Shaping a nanobody interface against a DUF3887 domain-containing protein

The starting design is a nanobody that lies across the beta strands of its target, a DUF3887 domain-containing protein.

Target sequence: MLLSLDVYKQQQFDQIAAKIMAEPEKYCEFNSVSDFYNAAWLKKFPQGSQISATGLDDGAEEFYAIIQFKEQYLKFDIKEHHSILVFQDMNGKVFESNF

Starting nanobody: QVQLVESGGGVVQAGGSLRLSCAASGSGIRIEHMAWYRQAPGNVRRLVAAIRISSGSTNYEDSVRGRFTISRDNAENTVSLQMNSLKPEDTAIYYCNVFYEYGGSPPARFSWGQGTQVTVSS

A model of the two together, with the target as the first chain:
Amino acid sequence: MLLSLDVYKQQQFDQIAAKIMAEPEKYCEFNSVSDFYNAAWLKKFPQGSQISATGLDDGAEEFYAIIQFKEQYLKFDIKEHHSILVFQDMNGKVFESNF
Amino acid sequence: QVQLVESGGGVVQAGGSLRLSCAASGSGIRIEHMAWYRQAPGNVRRLVAAIRISSGSTNYEDSVRGRFTISRDNAENTVSLQMNSLKPEDTAIYYCNVFYEYGGSPPARFSWGQGTQVTVSS
Repeated sequence: MLLSLDVYKQQQFDQIAAKIMAEPEKYCEFNSVSDFYNAAWLKKFPQGSQISATGLDDGAEEFYAIIQFKEQYLKFDIKEHHSILVFQDMNGKVFESNF
Repeated sequence: QVQLVESGGGVVQAGGSLRLSCAASGSGIRIEHMAWYRQAPGNVRRLVAAIRISSGSTNYEDSVRGRFTISRDNAENTVSLQMNSLKPEDTAIYYCNVFYEYGGSPPARFSWGQGTQVTVSS
């Protein structure tokens, strides 16, 4: 049985988001909003994903970003002493990764 | 479910100004993030400006930095985009995007406005 294009893309979203959630320090090595938008792994998100980010441009200690596709998202809340990623998968389950 | 009311689009000469507004309403919602995206014909929808509601922290696409200003009115759950020094390349449909939670807890939701046309003539 063939999956619809949307389901295939939703599965792609979950796969890359789960990899990032498993190794957040590896993926969150950026010092500006520009570094975030230029990250090579961003291209692994399915076509049609929407991305927005704020913070970090003036030496700020805070970065906030959301990558979304359909009802799924990966949220970045990065602070100097405590950072959190929040991932909602295609089934609506929510995961957190603290680092 | 949140309802979005967008306003402020239209036709303007190059060098002119427009102010877009996006008001979010809904019972029991907590808005974390609001943004404007735009889509020109034949192109993908791209971020223009974003604001984190709790802190007021912002970001802008490079081509609009210094010309556009995103601002919030938390009492009205409203975000505005002041667009100055408009150029023909700013012509696009502008969409408001809201990231929110019911009851202040997961799962979060996104809502998109219907889009408003901005046309900048030379």

All structures and binding outcomes here come from computation, and none has been measured. Residues are numbered sequentially along each chain, not by an antibody scheme.

The binder's Glu32, in CDR1, forms a salt bridge with target Lys75, and its Arg52, in CDR2, pairs with target Glu62 and Asp77. From CDR3, Phe99 and Phe110 cover target Ile66 and Tyr73, while framework residues Tyr37, Arg45 and Trp112 gather around target Gln50. Each design edits the best binder so far, called the incumbent.

1. Arg52Phe is predicted to bind far more weakly. The binder's arginine pairs with target Glu62 and Asp77 and rests against target Tyr64. Phenylalanine offers a ring for packing but no charge, which probably explains why the model finds no reliable placement for this variant.

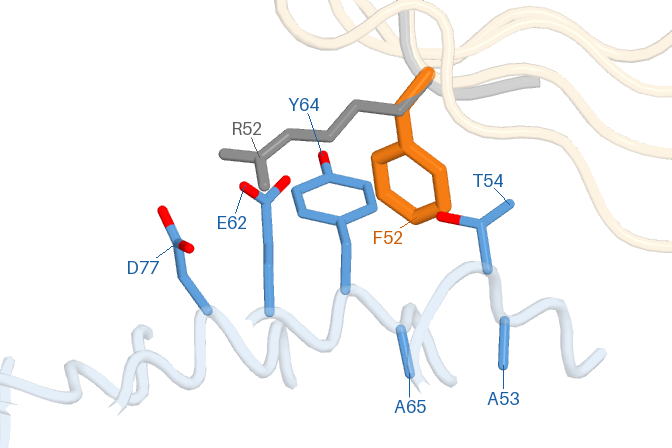
Arg52Phe overlaid on the incumbent's pose near target Glu62, Tyr64 and Asp77, with the old side chain gray, the new one orange and target residues blue. In every panel, a dashed line is a polar contact in that particular model; the text goes by what most predictions agree on, which may be fewer bonds.

2. Phe110Met scores about level with the incumbent and is not adopted. The binder's ring touches target Ile66, Gln68 and Tyr73, whereas methionine keeps only Gln68. A large, flexible nonpolar side chain seems an adequate substitute, so lost contacts need not mean lower predicted affinity.

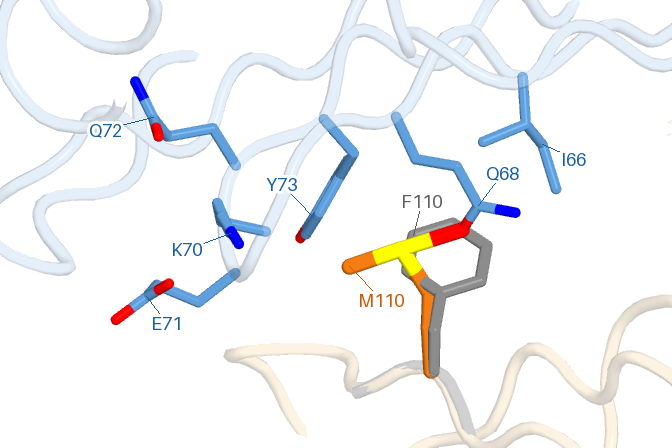
Phe110Met beside target Ile66, Gln68 and Tyr73.

3. Pro106Val/Phe110Asn is disfavored by the calculation. The binder gives up a proline lying against target Val94 and the ring covering target Ile66 and Tyr73, and its placement becomes uncertain. A small polar amide probably suits that patch poorly, though a loop loosened by losing proline could also contribute.

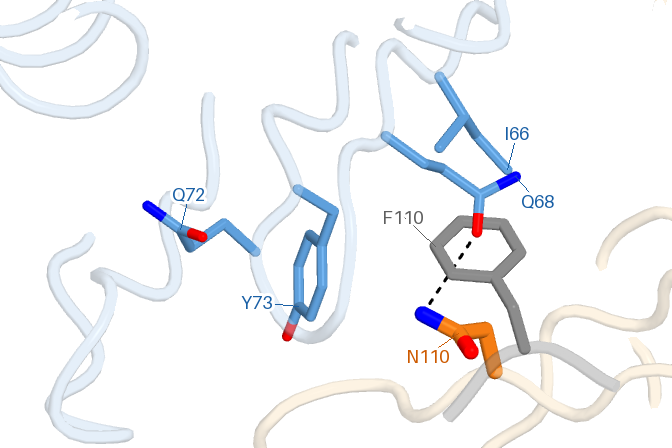
Phe110Asn with target Ile66, Gln68 and Tyr73.

4. Asn97Asp/Phe110Ile scores far below the incumbent. Binder Asn97 only grazes target Gln68, but aspartate would put a charge at the interface, while branched isoleucine may cover target Ile66 and Tyr73 less well than a ring. No dependable complex emerges, and the two effects cannot be separated.

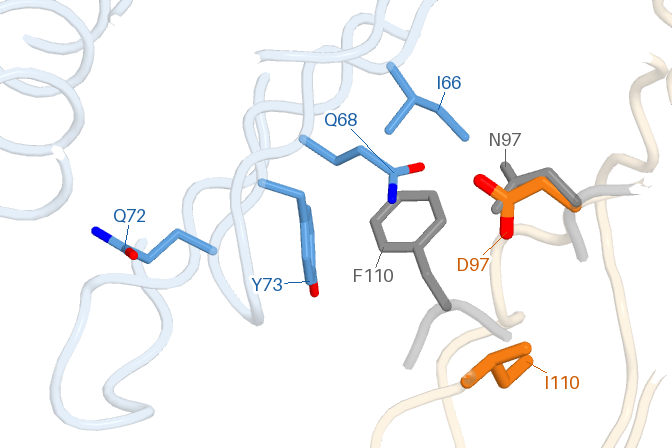
Asn97Asp/Phe110Ile on the incumbent's pose, near target Ile66, Gln68 and Tyr73.

5. With Asn97Tyr/Phe99Arg, predicted affinity is far lower. Binder Phe99 sits against target Ile66, Tyr73 and Lys75, so arginine would bring positive charge to a largely nonpolar surface beside a lysine. The new tyrosine might also crowd target Gln68. Both are inferences, since the variant has no trustworthy pose.

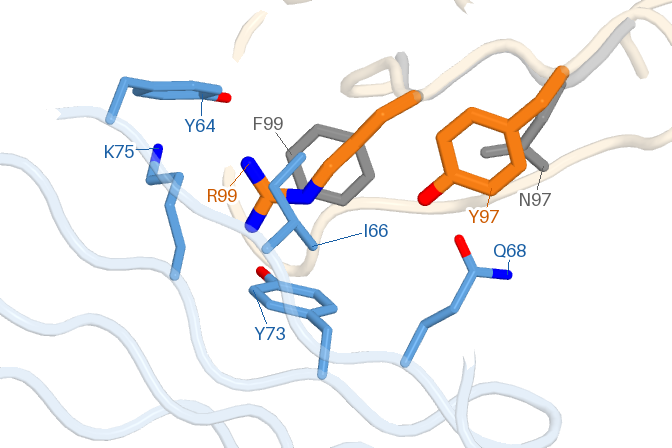
Asn97Tyr/Phe99Arg on the incumbent's pose, facing target Ile66, Gln68, Tyr73 and Lys75.

6. Asn97Gly/Pro106Met is strongly disfavored by the calculation. The original residues make modest contact with target Gln68 and Val94, hardly enough to explain why the binder can no longer be placed reliably. Adding glycine and removing proline both free the backbone, so CDR3 may lose its shape.

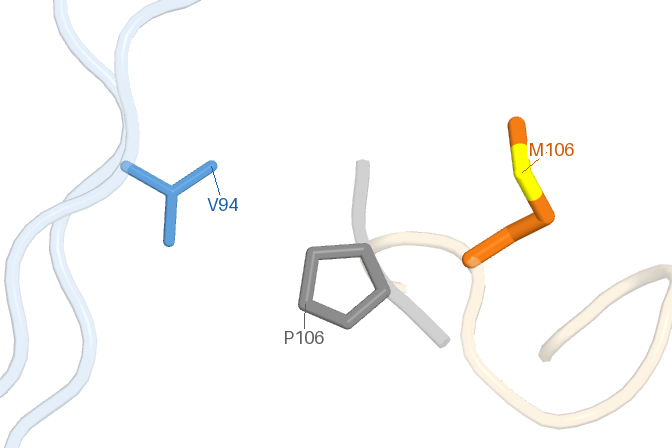
Pro106Met next to target Val94.

7. Glu32Trp/Phe110Gln is predicted to weaken binding greatly. The binder loses the carboxylate that pairs with target Lys75 and hydrogen-bonds to target Tyr64, along with the ring over target Tyr73. Either loss could account for the absence of a convincing complex.

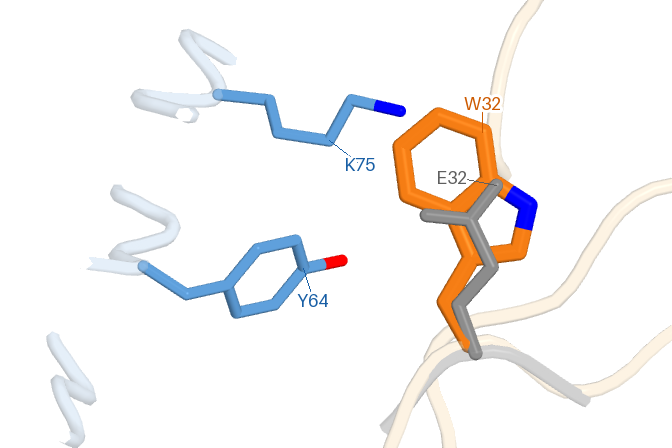
Glu32Trp overlaid on the incumbent's pose beside target Tyr64 and Lys75.

8. Glu32Phe/Asn59Met scores far below the incumbent. Target Lys75 again loses its acidic partner, and methionine cannot reproduce the hydrogen bond from binder Asn59 to the backbone of target Ala53. The pose is unresolved, suggesting that nonpolar bulk is a poor exchange for at least one of these polar contacts.

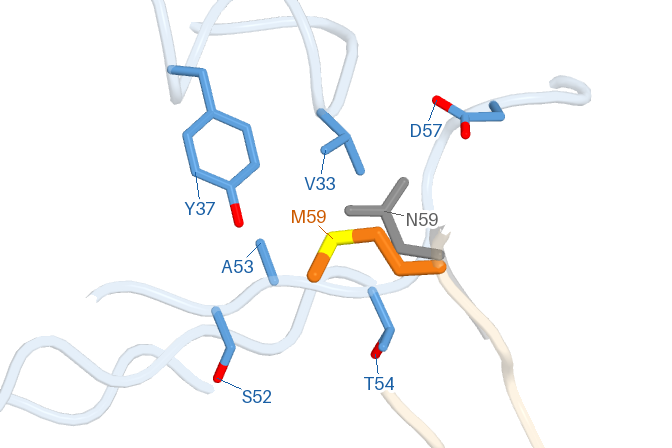
Asn59Met on the incumbent's pose, near target Ala53 and Thr54.

9. Glu32Gly/Ala108His is predicted to bind much more weakly. Glycine has no side chain to reach target Lys75, and histidine needs more room than the alanine lying against target Tyr73. Without a credible pose, neither the lost salt bridge nor crowding can be singled out.

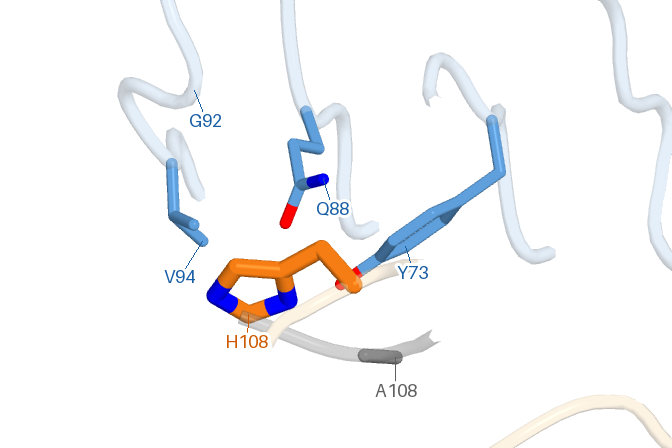
Ala108His on the incumbent's pose, among target Tyr73, Gln88 and Val94.

10. For Ile51Asp/Arg52Tyr, predicted affinity is far lower. Binder Ile51 scarcely meets target Thr54, but its neighbor supplies the salt bridges to target Glu62 and Asp77. Removing that positive charge and adding a negative one probably mismatches the acidic patch, and no clear binding mode remains.

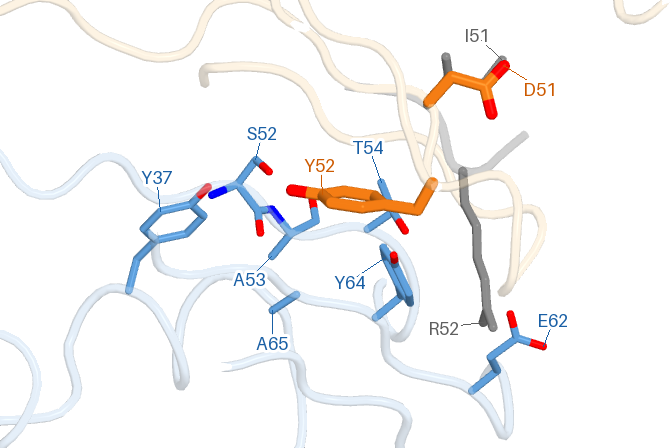
Ile51Asp/Arg52Tyr on the incumbent's pose, near target Thr54, Glu62 and Tyr64.

11. Ala50Val/Ser55Thr is favored by the calculation and becomes the incumbent. Valine presses against target Ser52, which alanine hardly reaches, while threonine, like serine, only brushes target Glu62. Binder Ser57 and Thr58 gain hydrogen bonds to target Thr54. Binder His33 shifts its hydrogen bond from target Ser52 to Tyr64, binder Glu32 loses its own to that tyrosine, and binder Phe99 leaves target Lys75. Better filling at position 50 is plausible, but neither edit is tested alone.

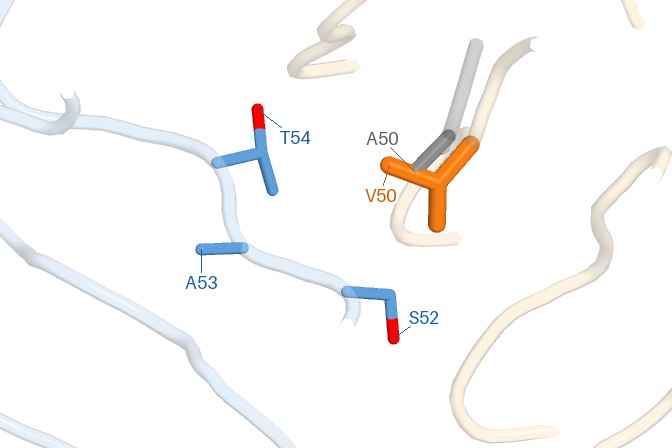
Ala50Val opposite target Ser52, Ala53 and Thr54.

12. Asn59Gln/Pro106Lys is predicted to weaken binding sharply. Glutamine keeps the amide of binder Asn59, but its extra length may spoil the hydrogen bond to the backbone of target Ala53. Lysine replaces a rigid nonpolar neighbor of target Val94 with a flexible charge. The model reaches no firm pose, and either edit could be responsible.

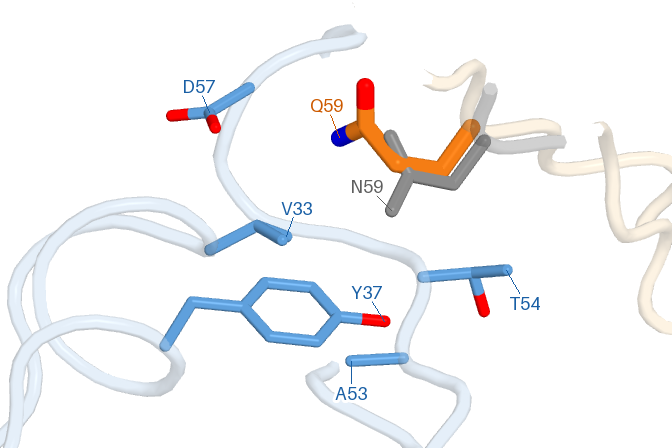
Asn59Gln near target Tyr37, Ala53 and Thr54.

13. Ala108Pro is predicted to bind far more tightly and is carried forward. The backbone hydrogen bond to target Tyr73 persists, while packing moves from that tyrosine to target Lys75 and Val86. Proline adds nonpolar surface and restricts the backbone, perhaps holding CDR3 in a suitable shape. Among other shifts, binder Val44 and Val50 gain contact with target Gly48 and Thr54 respectively, while the hydrogen bonds from binder His33 and Thr58 disappear.

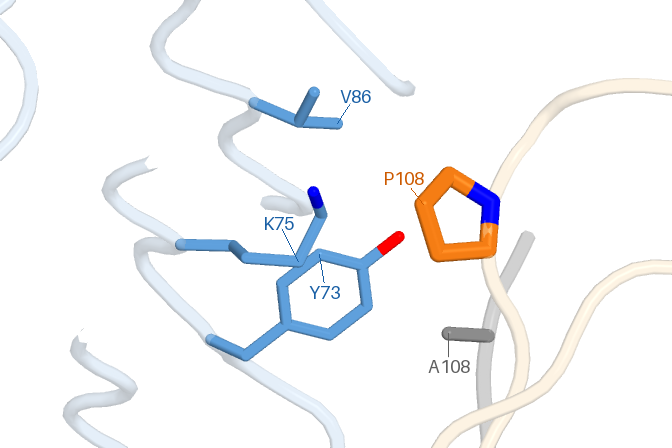
Ala108Pro with target Tyr73, Lys75 and Val86.

14. Pro108Thr/Phe110Val scores far below the new incumbent. Threonine keeps the backbone bond to target Tyr73, leans on that residue and hydrogen-bonds to target Lys75, but loses proline's packing against target Lys75 and Val86. Valine retains target Tyr73 without reaching Glu71 as the incumbent's phenylalanine does, and binder Val44 leaves target Gly48. The added hydrogen bond apparently cannot repay the lost packing or rigidity.

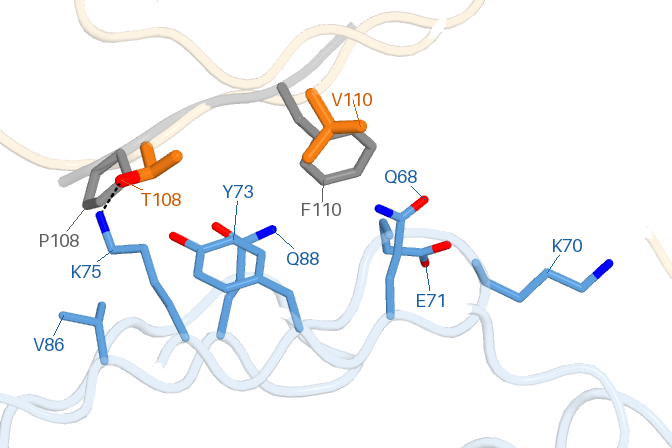
Pro108Thr/Phe110Val beside target Glu71, Tyr73, Lys75 and Val86.

15. Arg30Asn/His33Asn is predicted to strengthen binding, and both edits are kept. Binder position 30 has no lasting contact with the target before or after, and Asn33 lies against target Tyr64 and Ile66 just as histidine does. The contacts do not explain this gain.

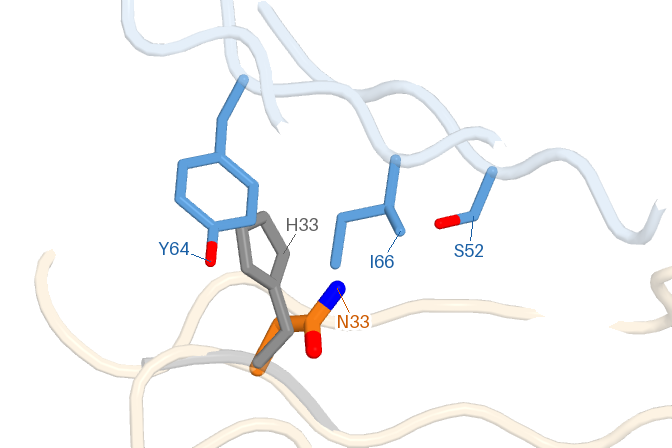
His33Asn near target Ser52, Tyr64 and Ile66.

16. Asn33Thr/Val50Phe is heavily disfavored by the calculation. Binder Val50 already meets target Ser52 and Thr54, so a phenyl ring may overfill the space. Branched threonine could also fit target Tyr64 and Ile66 less well than asparagine. The modelled complex is too uncertain to show either effect.

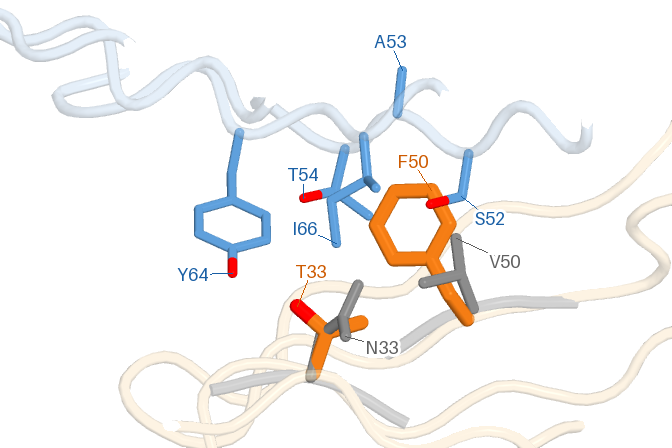
Asn33Thr/Val50Phe on the incumbent's pose, facing target Ser52, Thr54, Tyr64 and Ile66.

17. With Asn97Ile/Phe99Pro, predicted affinity is much lower. Binder Phe99 now spans target Ile66, Gln68 and Tyr73, a surface proline is too small to cover, and proline may also distort the backbone. Isoleucine removes an amide at the fringe of target Gln68. No reliable pose results.

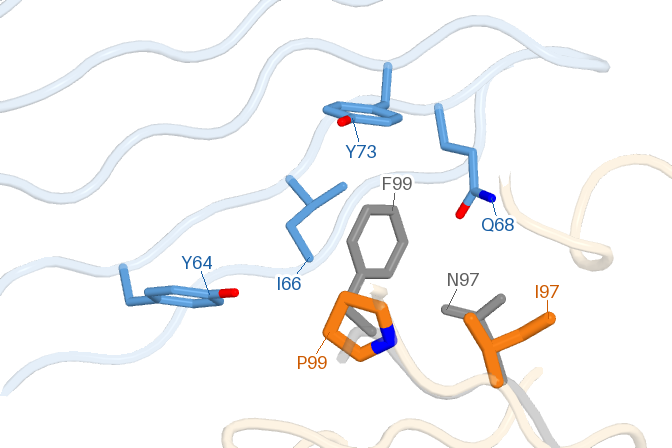
Asn97Ile/Phe99Pro on the incumbent's pose, near target Ile66, Gln68 and Tyr73.

18. Glu32Asp/Val50Ala is predicted to bind far more weakly. Aspartate keeps the charge but may fall short of target Lys75 and Tyr64, both of which the incumbent's glutamate reaches. Alanine would give up packing against target Ser52 and Thr54. Each edit looks conservative, yet together they leave the binder without a settled position.

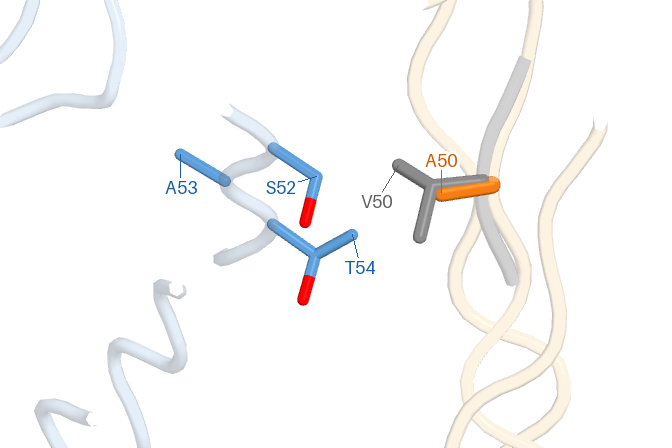
Val50Ala overlaid on the incumbent's pose opposite target Ser52, Ala53 and Thr54.

19. Asn59Ser/Asn97Gln scores far below the incumbent. Serine may be too short to reach the backbone of target Ala53, while glutamine adds length near target Gln68. The pose is again doubtful, suggesting that polarity alone is insufficient at one or both positions.

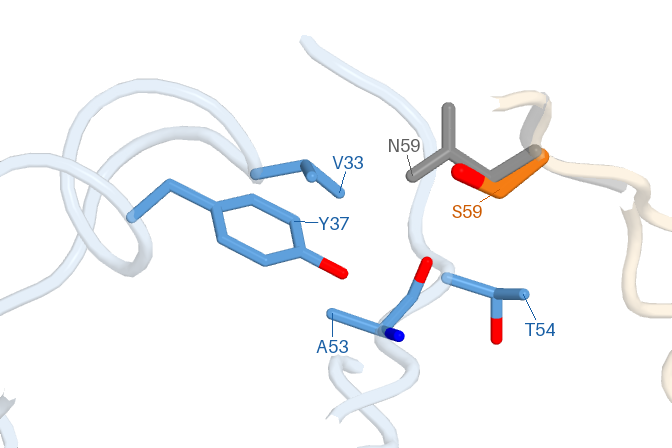
Asn59Ser on the incumbent's pose, near target Tyr37, Ala53 and Thr54.

The best design overall carries Arg30Asn/His33Asn/Ala50Val/Ser55Thr/Ala108Pro. It is predicted to bind far more tightly than the start, and its interface is modelled with confidence.

Final nanobody: QVQLVESGGGVVQAGGSLRLSCAASGSGINIENMAWYRQAPGNVRRLVAVIRISTGSTNYEDSVRGRFTISRDNAENTVSLQMNSLKPEDTAIYYCNVFYEYGGSPPPRFSWGQGTQVTVSS

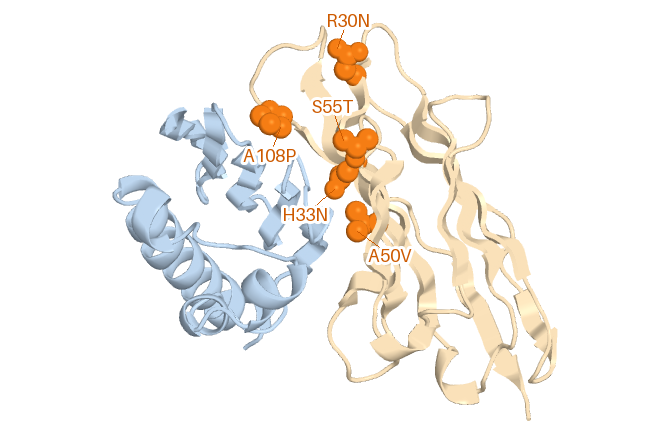
The whole final complex, with the target pale blue, the binder pale orange and side chains that differ from the start as orange spheres.

For this target, the predictions favor a binder that combines matched charges with close nonpolar packing. Binder Arg52 should face target Glu62 and Asp77, binder Glu32 should reach target Lys75 and Tyr64, and binder Asn59 should hydrogen-bond to the backbone of target Ala53. Of these, only the arginine is tested in isolation.

On the target surface around Ile66, Tyr73 and Val86, the calculation favors binder Phe99, a rigid Pro108 and a large nonpolar residue at 110, where methionine matches phenylalanine in the starting design. Valine at binder position 50 appears to suit target Ser52 and Thr54, Asn33 fits against target Tyr64 and Ile66, and the framework continues to surround target Gln50.

The predictions argue against aromatic replacements for the binder's charged contact residues, small or polar residues at 110, a bulky ring at 50 and changes of length at 32 or 59. They also suggest keeping binder Asn97 and Pro106. Most of these cautions rest on paired edits, so they are less certain than the preferences for Arg52 and Pro108.